# Nanobody mutations against a bacterial rhodanese domain-containing protein

The target is a bacterial rhodanese domain-containing protein: MDEFGITAGEVKSRIKSGEKLFFVNLRHHQDWDLAVMKVKGALRVPDDGLDQHLAEIPRDRPIIVYSTCPGDEPSLRAVRFLQQQGWNDAHFLIGGFNKYCEAGLPVEEVGVGNTSKKLRGL

The starting nanobody, numbered sequentially along its chain, is: EVQLVESGGGLVQPGGSLTLSCAASGFTFSRAFMAWYRQAPGKKRELVAGVASPYNIVYMDSVKGRFTISRDNAKNSVYLQMNSLRAEDTAVYYCAAITVAGGVKKYWGQGTLVTVSS

Co-folded model of the target and the binder:
Amino acid sequence: MDEFGITAGEVKSRIKSGEKLFFVNLRHHQDWDLAVMKVKGALRVPDDGLDQHLAEIPRDRPIIVYSTCPGDEPSLRAVRFLQQQGWNDAHFLIGGFNKYCEAGLPVEEVGVGNTSKKLRGL
Amino acid sequence: EVQLVESGGGLVQPGGSLTLSCAASGFTFSRAFMAWYRQAPGKKRELVAGVASPYNIVYMDSVKGRFTISRDNAKNSVYLQMNSLRAEDTAVYYCAAITVAGGVKKYWGQGTLVTVSS
């Protein structure tokens, strides 16, 4: 069991119990599935630019970091960074986007979940 | 079982046009990301174009403005209109379907050859 890891089964249970979780997608650019599909409501950030997006990450709920790339190492690195910056309830999703989808959890197309926030900010 | 059947490949002169078609079955087509990949001899298979919806369409840089991907969910089909063809576009073109329900899965067709030559 990895130190900051959370399984898709645990995520599913916490959502069913009414918890509000915030997902951060570490974007890698080499595959179409990184380009078009994400966890519903997830904030997409470049994997080398998380520090430039900290203001967009809420501090009042658990943060779940995931990637579609093989391996969990980039997500673990991002979680350690977030904890150093004061996000004490940060986790990485074990098995990433694939395990999220295997658990039957909601997905959406990239760009759908952010449009109303951008319009309101005007 | 998933089936992806490409058609429309052939020999064409530089500057010419071709339309590739892919008929799909065995999965929920409207929920799949549909794409065309290509593979030239000695090169890695590369994404050419993909479509999830009218709001999510991607193209590789070298085909932007020349190729158009489209889908018809009623016919379970995806198309690639290729215009202003160049010798560098010569490759086997593969239809691909990517589904995410129950896990991320990628499915491939058998490929259709496009040859751009004088």
């Amino acid at each position: 069991m990895d130190e900051f890891g959370i399984t898709a089964g645990e995520v599913k249970s916490r959502i069913k119990s009414g918890e509000k979780l915030f997902f951060v997608n570490l974007r890698h650019h080499q595959d179409w599935d990184l380009a078009v599909m994400k966890v519903k409501g997830a904030l997409r950030v470049p994997d080398d630019g998380l520090d430039q997006h900290l203001a967009e990450i809420p501090r009042d709920r658990p943060i779940i970091v995931y990637s579609t790339c093989p391996g969990d190492e980039p997500s673990l690195r991002a979680v350690r960074f977030l904890q150093q910056q004061g996000w004490n309830d940060a986790h990485f999703l074990i098995g990433g986007f694939n395990k999220y989808c295997e658990a039957g959890l909601p997905v959406e197309e990239v760009g759908v979940g952010n449009t109303s926030k951008k319009l309101r900010g005007l | 079982e998933v089936q992806l059947v490409e058609s429309g490949g052939g020999l064409v002169q530089p500057g010419g046009s071709l339309t590739l078609s892919c008929a799909a079955s065995g999965f929920t087509f409207s929920r799949a990301f549909m794409a065309w990949y290509r593979q030239a001899p000695g090169k890695k298979r590369e994404l050419v174009a993909g479509v999830a919806s009218p709001y999510n369409i991607v193209y590789m840089d070298s085909v932007k403005g020349r190729f158009t991907i489209s889908r018809d969910n009623a016919k379970n089909s995806v198309y690639l209109q290729m215009n202003s063809l160049r010798a560098e576009d010569t490759a086997v073109y593969y239809c691909a379907a990517i589904t995410v329900a129950g896990g991320v899965k990628k499915y491939w067709g058998q490929g259709t050859l496009v040859t751009v030559s004088s």

All structures and binding outcomes here are computed predictions, not measured results.

## The CDR3 and CDR2 contact patches

The first mutant, I98W in the nanobody's CDR3, ranks worse than the start. The isoleucine only grazes target W32, and with tryptophan in its place the calculation finds no reliable binding arrangement. The large ring may be hard to accommodate here, and the starting design remains the running best.

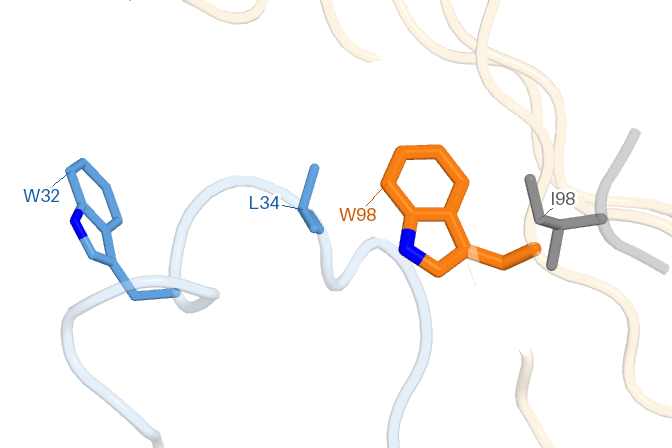
I98W, with the old side chain in gray, the new one in orange and target W32 and L34 in blue. Throughout, dashed lines are the polar contacts of just the one model drawn; only those that persist from model to model count as bonds in the text.

A52L, in CDR2, is predicted to improve binding greatly. The alanine rests against target E109 alone, while leucine keeps that contact and also reaches target V36 and M37. The likely benefit is that a longer aliphatic side chain covers a hydrophobic patch that a methyl group cannot reach. This mutant becomes the running best.

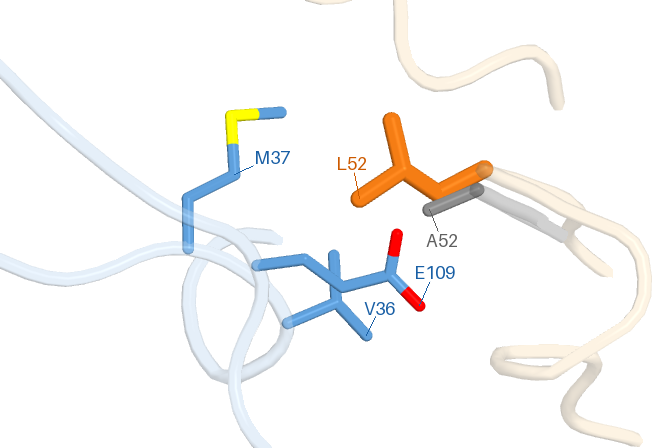
A52L beside target V36, M37 and E109.

V104E, in CDR3, is strongly disfavored by the calculation. In the running best, the valine sits against target L34, F97 and N98, and its backbone hydrogen-bonds to that asparagine. The mutant cannot be placed with confidence, plausibly because a carboxylate would have to shed water to lie against leucine and phenylalanine.

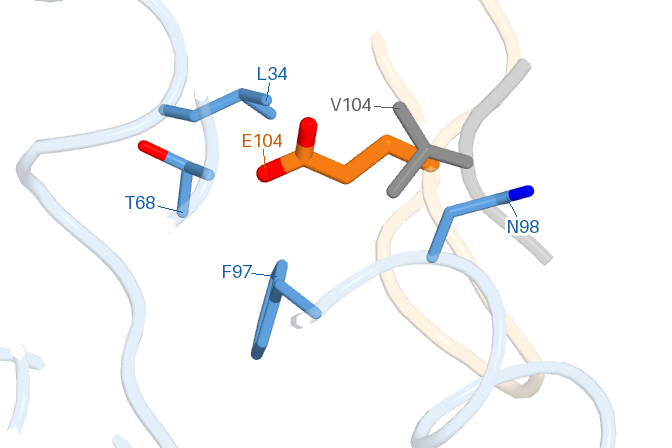
V104E laid onto the running best's pose, with target L34, F97 and N98.

Back in CDR2, N56V is expected to be a much weaker binder. The asparagine contacts target V36 and E109 and makes hydrogen bonds to target E109 and the backbone of target V110. A valine side chain can form neither bond, which may be why no dependable complex emerges.

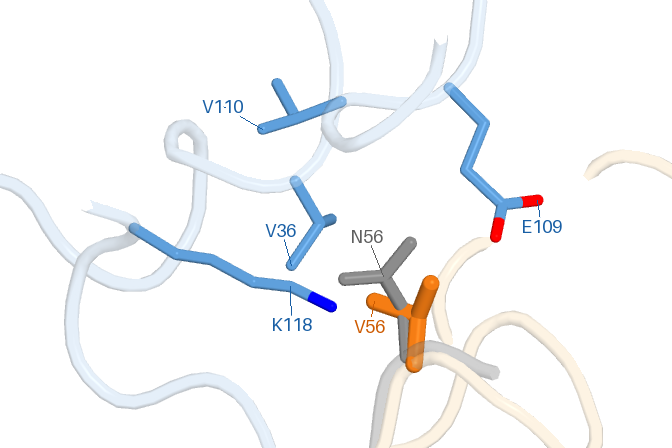
N56V overlaid on the running best's pose, near target V36, E109 and V110.

V104F ranks far worse than the running best. The valine's fit against target L34, F97 and N98 gives way to an uncertain binding mode. Since phenylalanine is also nonpolar, hydrophobicity alone seems insufficient at this CDR3 position, and the ring is probably too large or the wrong shape.

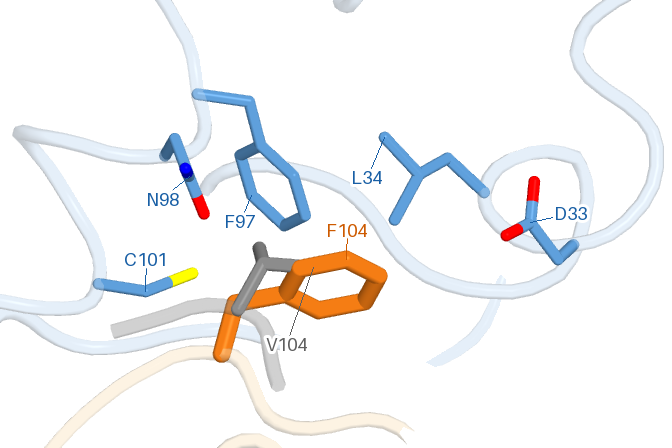
V104F among target D33, L34, F97, N98 and C101.

The CDR2 mutation V58G leaves predicted binding about the same. The valine lies against target W32, whereas glycine only brushes target L119 and L122. The valine's contact therefore appears to contribute little on balance in this background. The mutation is not adopted here, and the running best still carries only A52L.

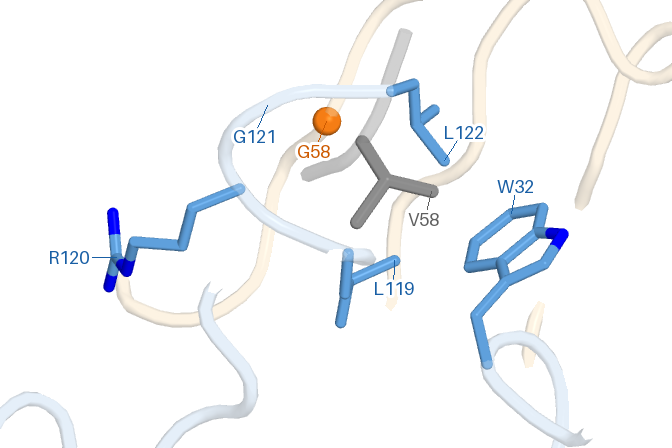
V58G with target W32 and the stretch from L119 to L122.

## CDR3 along target D33 and C101

K106F is expected to reduce affinity sharply. In the running best, this CDR3 lysine forms a salt bridge with target D33, and the mutant has no well-defined placement on the target. A reasonable reading is that the aspartate needs polar partners, and phenylalanine offers it neither a positive charge nor a hydrogen bond donor.

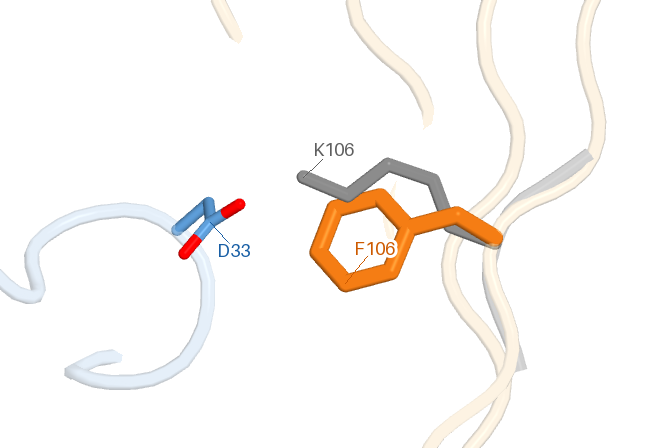
K106F laid onto the running best's pose, next to target D33.

V100L is also strongly disfavored by the calculation. This CDR3 valine nestles against target M37 and C101, and with leucine the complex is no longer modelled convincingly. The swap looks conservative, but leucine is longer and branches farther from the backbone, either of which could spoil a close fit.

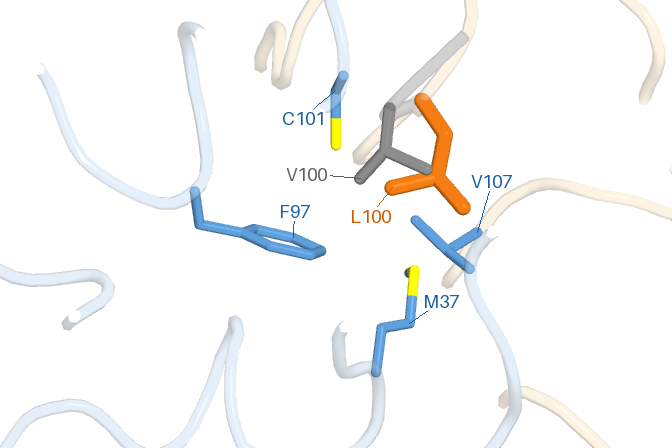
V100L superposed on the running best's pose, with target M37, F97, C101 and V107.

G102R, in the middle of CDR3, is predicted to impair binding. The glycine makes a backbone-to-backbone hydrogen bond with target C101. Arginine loses it and only skims target C101 and E102, without forming a salt bridge to the glutamate. Glycine can adopt backbone angles that are costly for other residues, and the loop may rely on that freedom.

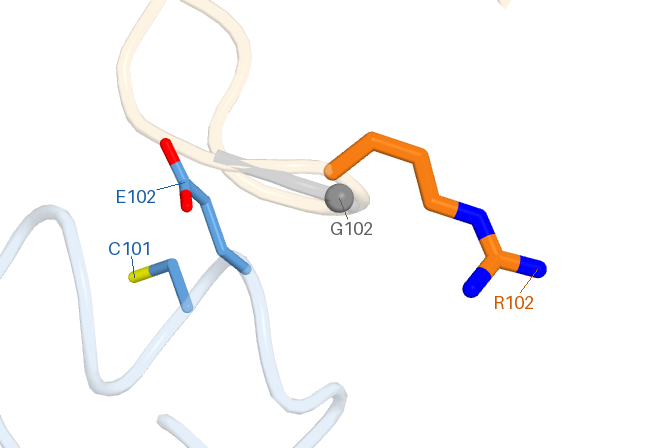
G102R beside target C101 and E102.

With I98Y, the nanobody is expected to be a far weaker binder. In the running best the isoleucine leans on target D33, while the tyrosine mutant yields no trustworthy arrangement. Taken with the tryptophan result, this suggests too little room for an aromatic ring, even one whose hydroxyl could in principle bond to an aspartate.

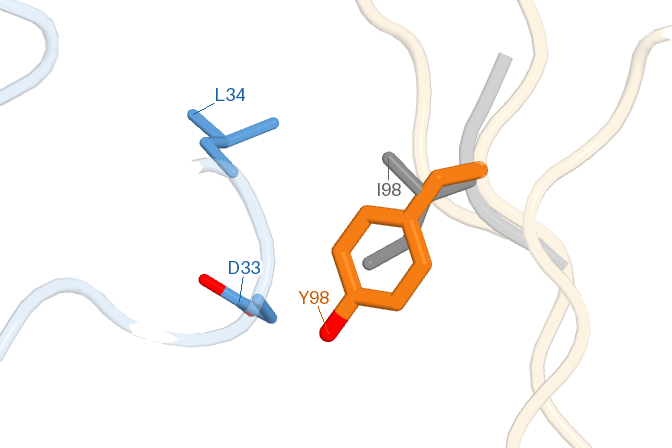
I98Y overlaid on the running best's pose, near target D33 and L34.

## CDR2 between target E109 and W32

N56Y ranks much worse, and its contacts cannot be assigned reliably. It removes the small amide that bonds to target E109 and the target V110 backbone. Tyrosine can form hydrogen bonds too, but its hydroxyl sits much farther out. Both substitutions at this position thus point to a need for a polar group with asparagine's reach.

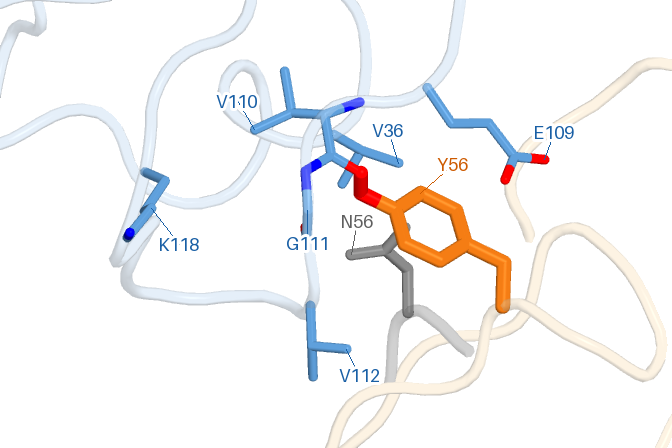
N56Y with target V36, E109, V110 and V112.

G50E is expected to reduce affinity by a large margin. This CDR2 glycine has no consistent contact with the target, and the mutant has no settled binding mode, so the contacts do not explain the result. One possibility is that a side chain here takes up space needed by the target or by neighboring nanobody residues.

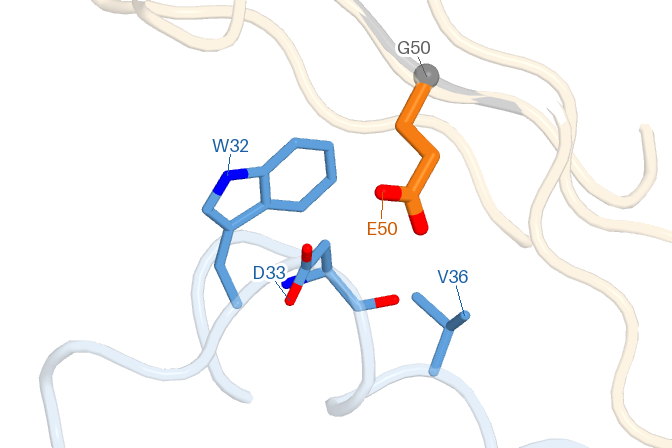
G50E laid onto the running best's pose, with target W32, D33 and V36.

## The base and tip of CDR3

I98T is favored by the calculation. Threonine keeps the isoleucine's contact with target D33 and adds a hydrogen bond to it, although the nanobody's framework Y37 loses its own bond to that aspartate. A small, branched side chain with a hydroxyl probably suits this acidic neighbor better than a hydrocarbon or a bulky ring does. The running best is now A52L/I98T.

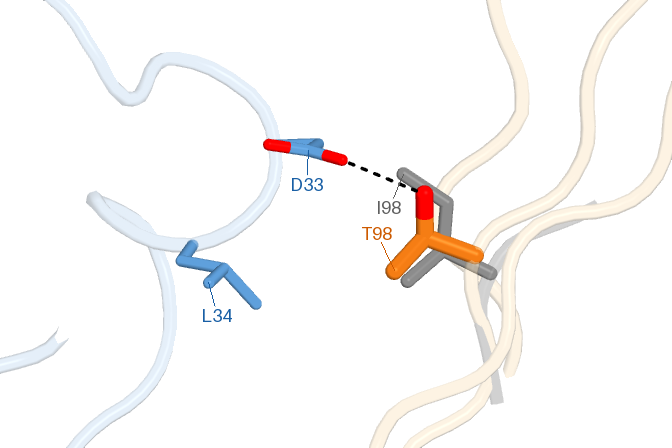
I98T beside target D33 and L34.

Against that running best, G102N ranks far worse. The asparagine makes only glancing contact with target C101 and E102, and the backbone bond to target C101 passes from nanobody position 102 to G103. Elsewhere, nanobody N56 no longer packs against target E109, nor nanobody T98 against target D33. Replacing the glycine seems to shift the loop and loosen other parts of the interface.

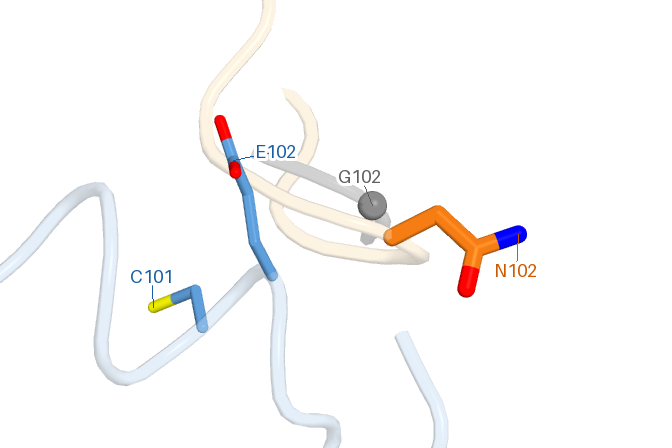
G102N near target C101 and E102.

V100P is predicted to impair binding severely. The valine contacts target M37 and C101, but the proline mutant cannot be positioned with any certainty. Proline is close to valine in size, yet it restricts the backbone and lacks an amide hydrogen. Alongside the leucine result, this suggests that valine's particular shape matters.

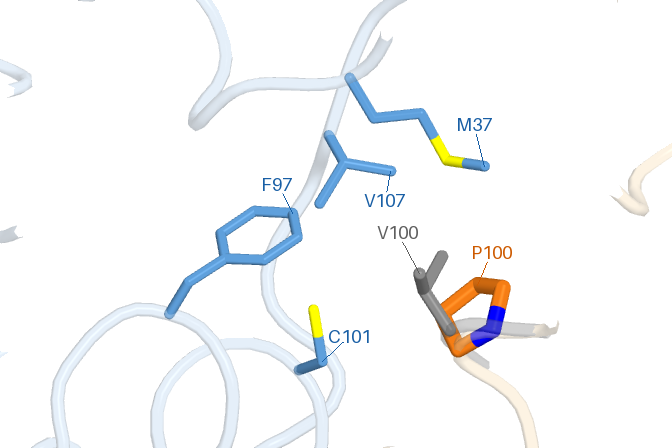
V100P superposed on the running best's pose, with target M37, F97, C101 and V107.

## Around target W32 and F97

V58G, now made on A52L/I98T, is expected to enhance affinity. The valine's close contact with target W32 is replaced by faint contacts with target W32 and L119, which does not by itself explain a gain. Glycine might let CDR2 settle more comfortably. The same mutation was neutral before I98T, so its effect appears to depend on the background. It is carried forward in the running best.

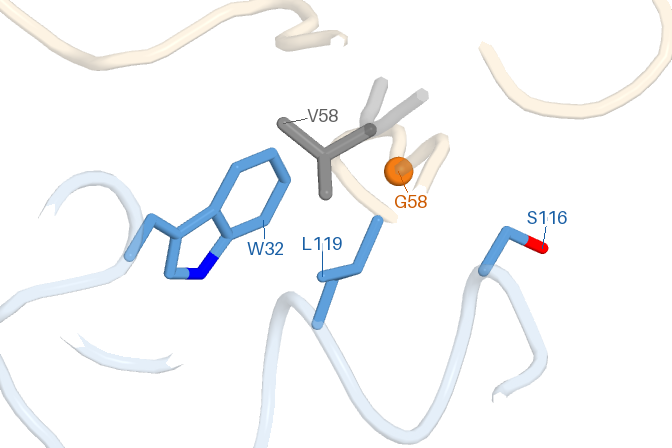
V58G with target W32, S116 and L119.

G50Y is heavily disfavored by the calculation. In the current running best, the glycine lies just within reach of target W32, and adding tyrosine leaves no credible model of the complex. An acidic and an aromatic side chain fare similarly here, so crowding is a likelier cause than charge.

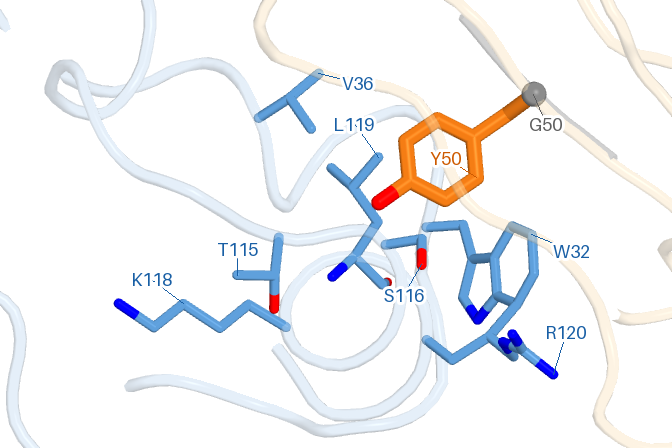
G50Y overlaid on the running best's pose, near target W32, V36, K118 and L119.

V104I ranks about level with the running best. Isoleucine reproduces the valine's contacts with target L34, F97 and N98, including the backbone hydrogen bond to the asparagine. The site apparently tolerates an extra carbon on a similarly branched side chain without gaining from it, and valine stays.

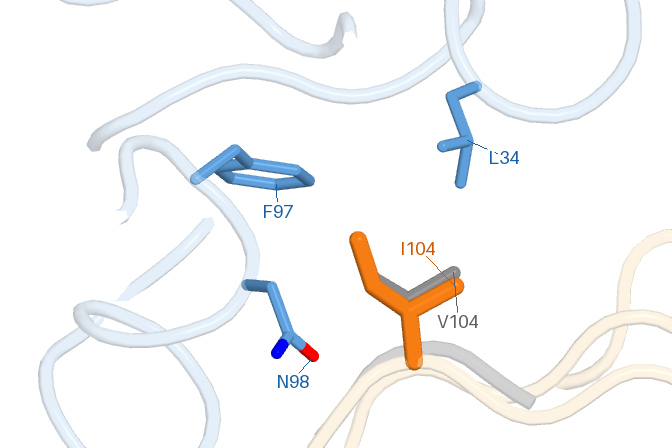
V104I against target L34, F97 and N98.

## The whole interface

The best design overall is A52L/V58G/I98T, which ranks far better than the start and has an interface predicted with moderate confidence. Its sequence is: EVQLVESGGGLVQPGGSLTLSCAASGFTFSRAFMAWYRQAPGKKRELVAGVLSPYNIGYMDSVKGRFTISRDNAKNSVYLQMNSLRAEDTAVYYCAATTVAGGVKKYWGQGTLVTVSS

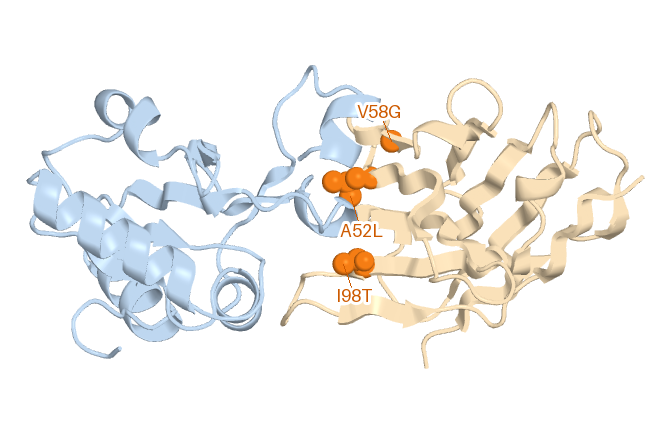
The final complex, with the target in pale blue, the nanobody in pale orange and the mutated positions as orange spheres.

The predictions favor a binder that combines closely fitted nonpolar contacts with polar partners for target D33 and E109. In CDR2, that means a leucine at 52 to cover target V36 and M37, with S53 and N56 hydrogen-bonding to target E109 and N56 also reaching the target V110 backbone. Nanobody Y55 rests on target V112, while nanobody F33 and L47 flank target W32, though none of these three was varied.

In CDR3, the calculation prefers a small hydroxyl-bearing residue at 98 and a positively charged lysine at 106, both directed at target D33. It also favors valine at 100 against target C101, and valine or isoleucine at 104 against target L34, F97 and N98. Glycine is the preferred residue among those tried at nanobody positions 50 and 102, and at 58 once T98 is present.

The changes to avoid in the nanobody, according to these predictions, are aromatic rings at 50, 56, 98, 104 and 106, glutamate at 50 or 104, leucine or proline at 100, and loss of the N56 amide or the G102 glycine. Extra bulk is favored only at 52, where it reaches hydrophobic target surface.